# Side-chain substitutions in an antibody against a DUF2314 protein

The target is a DUF2314 domain-containing protein from Hyphomicrobiales: MSLRHAGAVLALGLCLTGTPAQADNIVKAPQNDRELAVAAGKAQASLSEFLKTAIPPAPGTGGHAVKVPLRQGGVTEWVWINGLTLKGADTVAGSLGNTPAIVKGFTPGQTIEVKRSEIVDWIYEKNGRMAGGYSVCVLIGRQKGAAGIAELKAAGFACD

The starting antibody Fv, numbered sequentially along each chain: VH: EVQLVESGGGLVQPGGSLRLSCAASGFGLFFADIHWVRQSPGKGLEWVARIEPYEDDIRYADSVKGRFTISADTSKNTAYLQMNSLRAEDTAIYYCSRSYLFDQQPLEYWGQGTLVTVSS VL: DIQMTQSPILLSASVGDRVTITCRASQDIYNLLAWYQQRTNGSPRLLIYSASRLHSGVPSRFSGSRSGTDFTLTISSLQPEDIADYYCQQAFDDPYTFGAGTKVEIK

This is the structural model for those sequences.
């Protein structure tokens, strides 16, 4: 599972049932997953500072993105959007970075608008070191254990 | 400081093989998409291949599929392009480049390039 | 493959002139277009990404815009150091394709 697809793993709603082999890849939405809910809380607590760094991008920074919900037919898929702009006091707009794995009718580059309150993660890089990505720590920890967490910490992530 | 340094270019006969290296410093290769892009007088800039090192998410241009293999060794922080069955039209300066984690990101960092000449 | 038609191929202008380079995509690529500068004997350098976003460290005289599948790079006041080749690149779908380039020179 690539990091660019980490949001897709989070995308499945509570009520989805899988076939035998595919069901093992289904991951709960943040509000139904305690560790992901904690990660979202950390992201929300620091979101205003992140947005000041992202819009416009601060010197030496890049790769600014936020993780947001796409909702379709009772399914929620969590995706990363980049190219961030502010639309009023409470709305962030960005470009969809990856093709969603579950929901249909969305394409990369498409503009997505989201309320700030629905943002569950943020990420960027400063001088080669990563910041944010609290949900990445949770997902990689589950997938790859202590070795994955060590690689994330070496890259700059604050994984507990 | 983020840097990319290509090496391994040279003169090779048609049908031959060559391996290019892209040594990264100032960042971990683990969380970056690495691209190879080549430049020739006849075709200009042409994207060749991409790898996400951690997950081996690999893509190739049709012109090189089956002949070129992109790979990475995260322990050496180095990406590679193995070029087999080389043809005259593969003659170009080969750049490695880095984009941020997600698809559709720009190629923000570029190396200096390494020249590959395929000639009898 | 998505074709990127770039024009003009050659642009001659005076220092201080407003310079415009255009790039047309053969299909919708949304805002997934970047502009690069390449000076003689140099590597490409990112100027603009996401059609209109200025990359860090790039002078503010550079700007980008989009109208449908038409994209424009503008240099508001050409400087001697802006002599270079300029390329657009779509990042919507593989293979990521480039325009043929525009050589900018001073009269």

Nothing here is measured: all structures and effects on binding are computed predictions.

## Candidate 1: VH F102→T

VH F102→T, in CDR-H3, is predicted to leave the antibody binding less tightly. The phenylalanine rests against target A65, W80 and I123, whereas the threonine variant cannot be placed reliably. A small polar side chain probably covers this hydrophobic patch poorly. The starting design remains the incumbent.

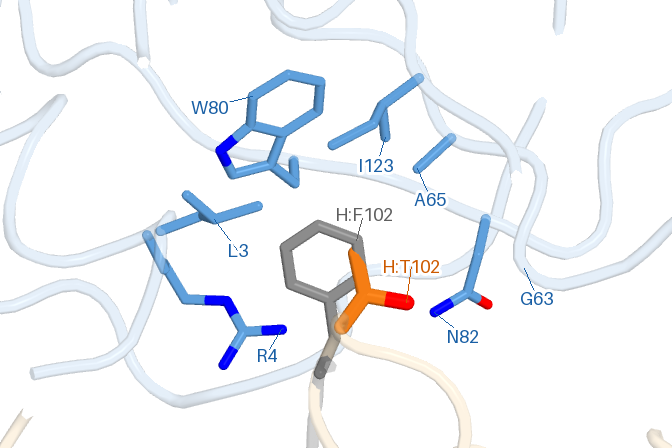
VH F102→T near target A65, W80 and I123, with the old side chain gray, the new one orange and target residues blue. Dashes in these pictures mark polar contacts in a single prediction; the text counts only contacts that most of the models share.

## Candidate 2: VL Y30→D

With VL Y30→D, in CDR-L1, modelled engagement of the target wanes sharply. The tyrosine touches target T107 and hydrogen-bonds to it. No dependable structure emerges for the variant, but aspartate adds a negative charge and cannot donate a side-chain hydrogen bond, either of which may matter. Tyrosine is retained.

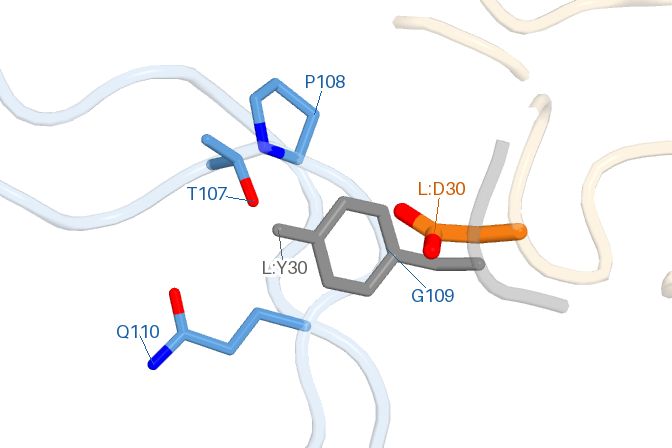
VL Y30→D beside target T107, P108, G109 and Q110.

## Candidate 3: VL R53→Y

With VL R53→Y, in CDR-L2, the antibody is expected to bind far less avidly. The arginine lies against target G83, and the variant's placement is uncertain. A rigid ring may fit this loop less easily than a flexible chain, though that contact hardly explains so large a loss. Arginine stays.

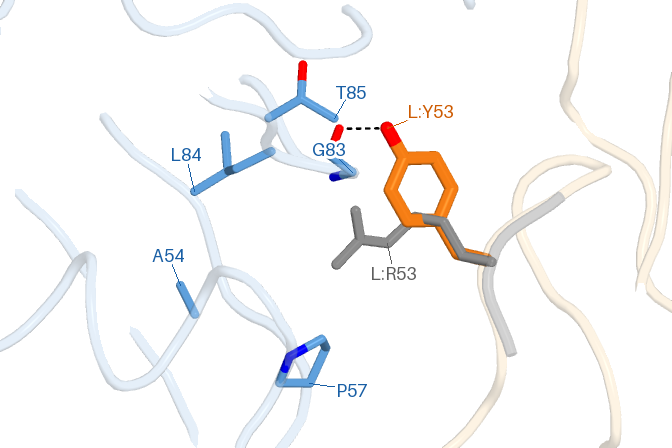
VL R53→Y near target G83, L84 and T85.

## Candidate 4: VL L32→S

Following VL L32→S, in CDR-L1, predicted binding is worse than the incumbent's. Leucine covers target P108 and G109, while the serine variant has no trustworthy bound arrangement. Serine probably offers too little nonpolar surface to the proline ring, and the substitution is dropped.

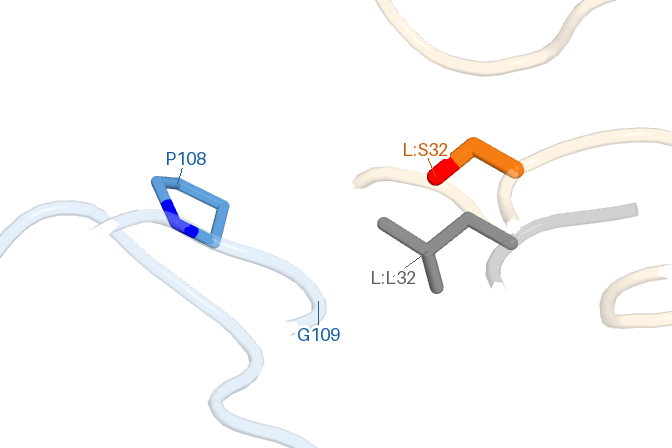
VL L32→S beside target P108 and G109.

## Candidate 5: VH Y100→H

Between the incumbent and the VH Y100→H variant, the better predicted binder is the variant. This CDR-H3 histidine preserves the tyrosine's packing against target G62, G63 and E125 and adds a hydrogen bond to E125. Its compact polar ring plausibly suits the carboxylate.

Other shifts may contribute: VH E55 gains hydrogen bonds to target S2 and the L3 backbone, although VH F102 loses touch with target A65. The variant becomes the incumbent.

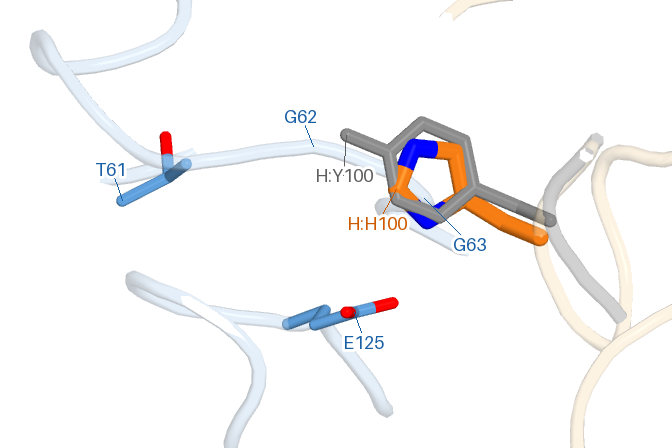
VH Y100→H near target G62, G63 and E125.

## Candidate 6: VH E52→W

For VH E52→W, in CDR-H2, the binding prediction is a large loss. In the incumbent, glutamate forms a salt bridge with target R4. Tryptophan merely leans on that arginine, and the antibody shifts on the target, separating VH F102 from target V136. Lost charge pairing and added bulk are both likely causes. Glutamate is kept.

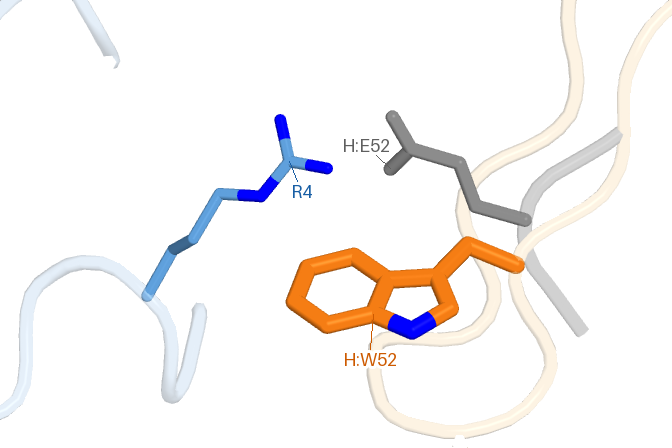
VH E52→W beside target R4.

## Candidate 7: VL L32→S

VL L32→S, now in the presence of VH H100, is predicted to leave the antibody binding much less tightly. Leucine still meets target P108 and G109 in the incumbent, and the variant again cannot be positioned with confidence. A loss in both backgrounds strengthens the case for nonpolar packing here, and leucine stays.

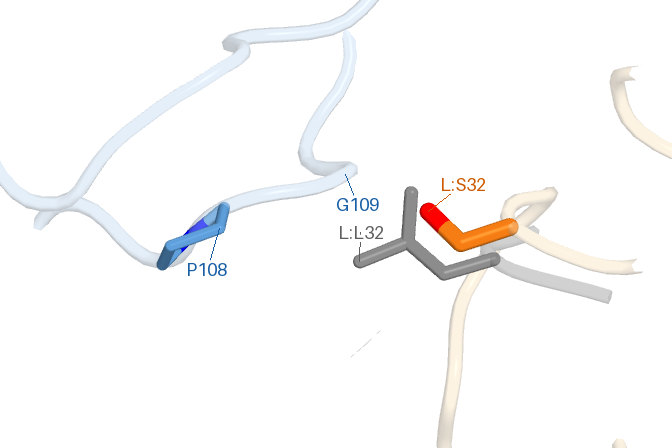
VL L32→S with target P108 and G109.

## Candidate 8: VH L101→G

With VH L101→G, in CDR-H3, computed engagement persists about unchanged. Leucine touches target M130, whereas glycine makes no consistent contact. VH F30 and F31 repack, reaching target I140 and I123 respectively, which may offset the missing side chain. The incumbent stands.

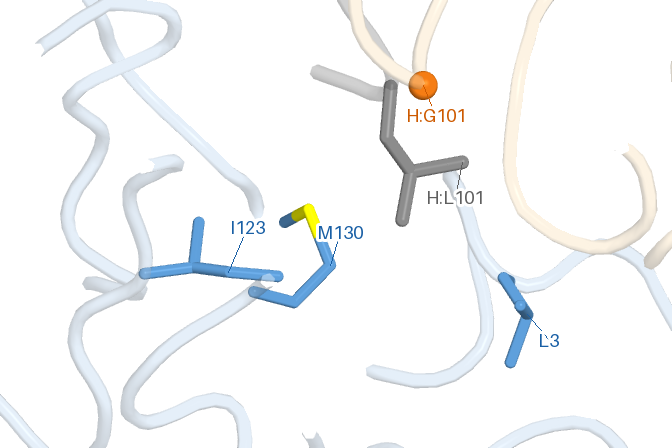
VH L101→G near target L3, I123 and M130.

## Candidate 9: VL Y30→N

With VL Y30→N, the antibody is expected to bind more avidly. In the incumbent, tyrosine simply rests against target T107 and G109. Asparagine keeps the G109 contact and hydrogen-bonds to target T107 and the P108 backbone.

Aspartate is nearly the same size yet fares badly in candidate 2, so the benefit probably comes from a neutral amide able to donate hydrogen bonds. VL N30 is carried forward with VH H100.

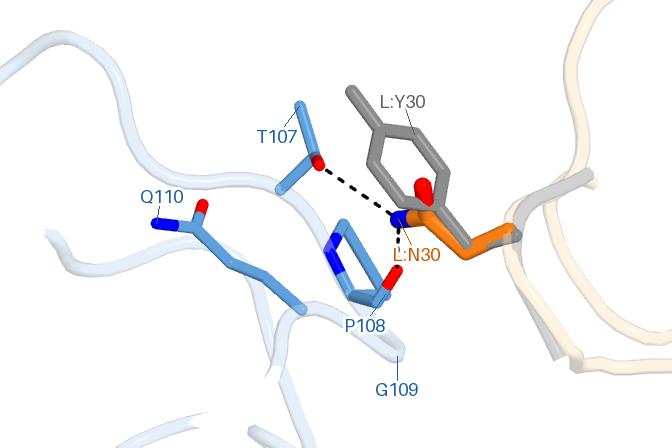
VL Y30→N beside target T107, P108 and G109.

## Candidate 10: VH F102→L

Following VH F102→L, the target is predicted to be bound less well than by the incumbent. Phenylalanine now contacts target L3, R4, W80, I123 and V136, and its backbone hydrogen-bonds to target N82. Leucine retains only W80 and I123. Together with the threonine result, this suggests that the site needs a broad ring as well as hydrophobicity. Phenylalanine remains.

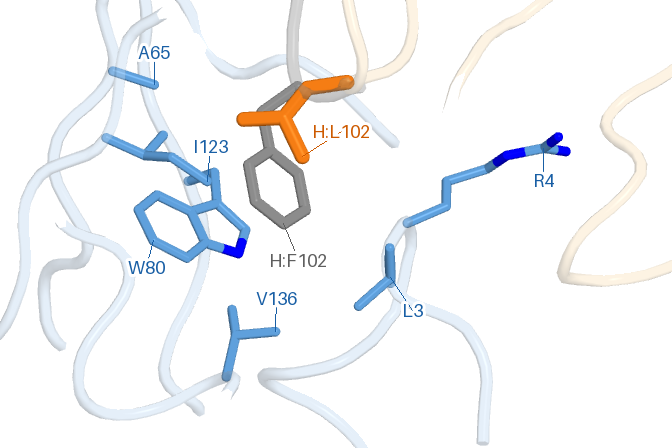
VH F102→L among target L3, R4, W80, I123 and V136.

## Candidate 11: VL F92→Y

Of the incumbent and the VL F92→Y variant, neither is clearly the better predicted binder. Either ring at this CDR-L3 position lies against target T107 and P108, and the added hydroxyl finds no hydrogen-bond partner on the target. The substitution is not adopted.

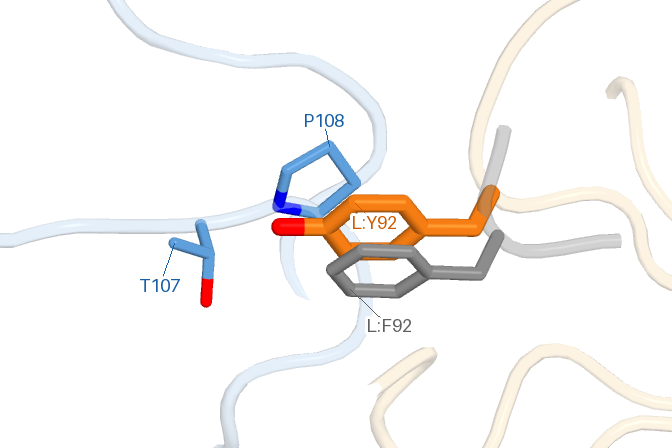
VL F92→Y beside target T107 and P108.

## Candidate 12: VH D103→A

For VH D103→A, in CDR-H3, the computed effect on binding is a loss. Aspartate sits against target N82, while alanine touches target G97 instead. VH Y54 also parts from target I140 and K144, but it does so without penalty in candidate 11, making the lost polar contact the likelier cause. Aspartate is retained.

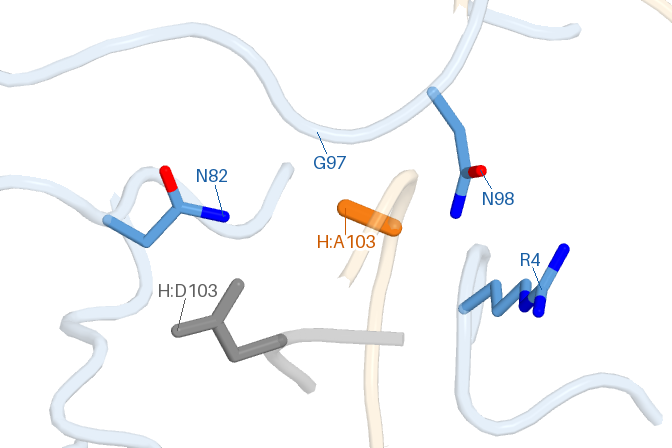
VH D103→A near target R4, N82, G97 and N98, with the old binder overlaid on the new pose.

## Candidate 13: VH Y54→I

VH Y54→I, in CDR-H2, is predicted to leave the antibody binding about as tightly. Isoleucine preserves contact with target L3 and I140 but gives up target K144 and a hydrogen bond to target Q143. The nonpolar contacts appear sufficient. The incumbent is unchanged.

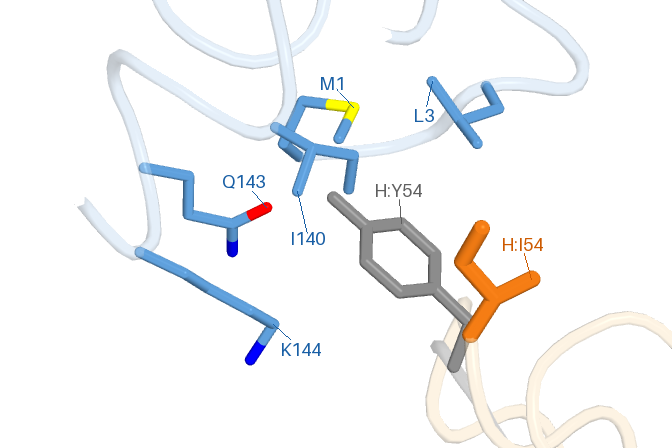
VH Y54→I near target L3, I140, Q143 and K144.

## Candidate 14: VH G28→R

With VH G28→R, in CDR-H1, modelled engagement intensifies. Glycine has no lasting contact with the target. Arginine reaches a target helix, forming a salt bridge with E151 and lying along A154 and A155. Its charged tip and long aliphatic stem apparently outweigh the loss of a salt bridge between VH D33 and target R4. This variant becomes the incumbent.

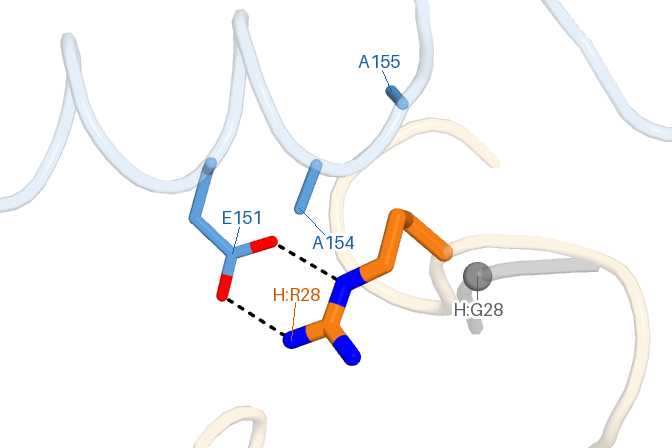
VH G28→R beside target E151, A154 and A155.

## Candidate 15: VH A32→K

With VH A32→K, also in CDR-H1, the antibody is expected to bind less avidly. Alanine makes no stable contact, and lysine gains a salt bridge with target E125. However, target E151 loses its salt bridge with VH R28 and its packing with VH F31. Since target E125 already pairs with VH R98 and H100, another partner probably adds too little to compensate. Alanine stays.

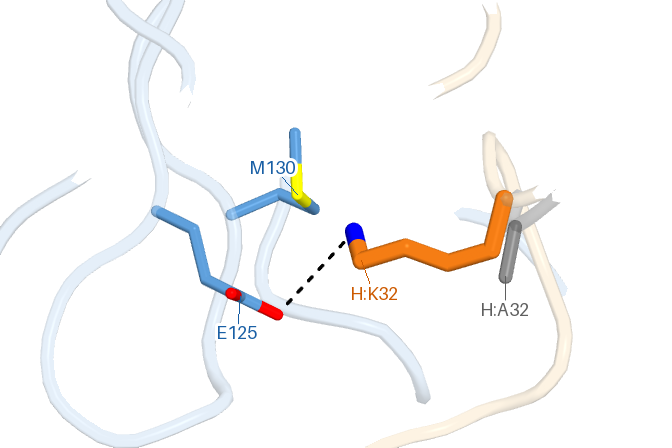
VH A32→K near target E125 and M130.

## The resulting design

The best design is candidate 14, which carries VH G28→R, VH Y100→H and VL Y30→N. It is predicted to bind far better than the starting design, and its interface is modelled with confidence.

Its sequence: VH: EVQLVESGGGLVQPGGSLRLSCAASGFRLFFADIHWVRQSPGKGLEWVARIEPYEDDIRYADSVKGRFTISADTSKNTAYLQMNSLRAEDTAIYYCSRSHLFDQQPLEYWGQGTLVTVSS VL: DIQMTQSPILLSASVGDRVTITCRASQDINNLLAWYQQRTNGSPRLLIYSASRLHSGVPSRFSGSRSGTDFTLTISSLQPEDIADYYCQQAFDDPYTFGAGTKVEIK

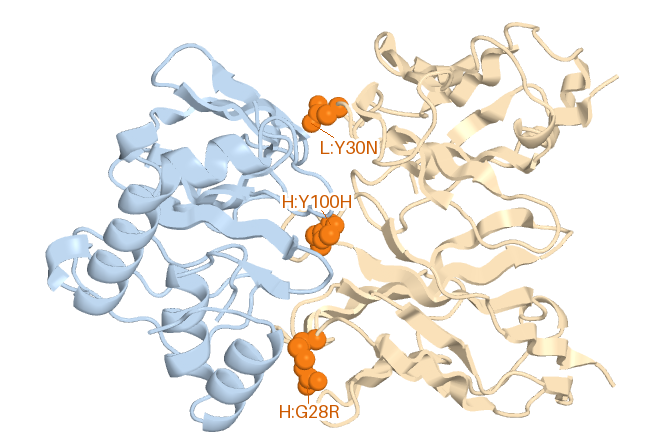
The final complex, with the target pale blue, the binder pale orange and side chains that differ from the start as orange spheres.

## What this target wants

The predictions favor an aromatic ring at VH 102 against target W80 and I123. Along the target loop around P108, they favor nonpolar leucine at VL 32 and a neutral, hydrogen-bonding amide at VL 30. Charged target residues are best met by complementary partners: VH R28 for E151, VH E52 for R4 and VH H100 for E125. VL R53 and VH D103, beside target G83 and N82, are also worth keeping.

There is latitude at VH 54, VH 101 and VL 92, which tolerate isoleucine, glycine and tyrosine respectively. The predictions argue against shrinking VH F102 or VL L32, placing an acid at VL 30, putting bulky rings at VH 52 or VL 53, and crowding target E125 with a lysine at VH 32.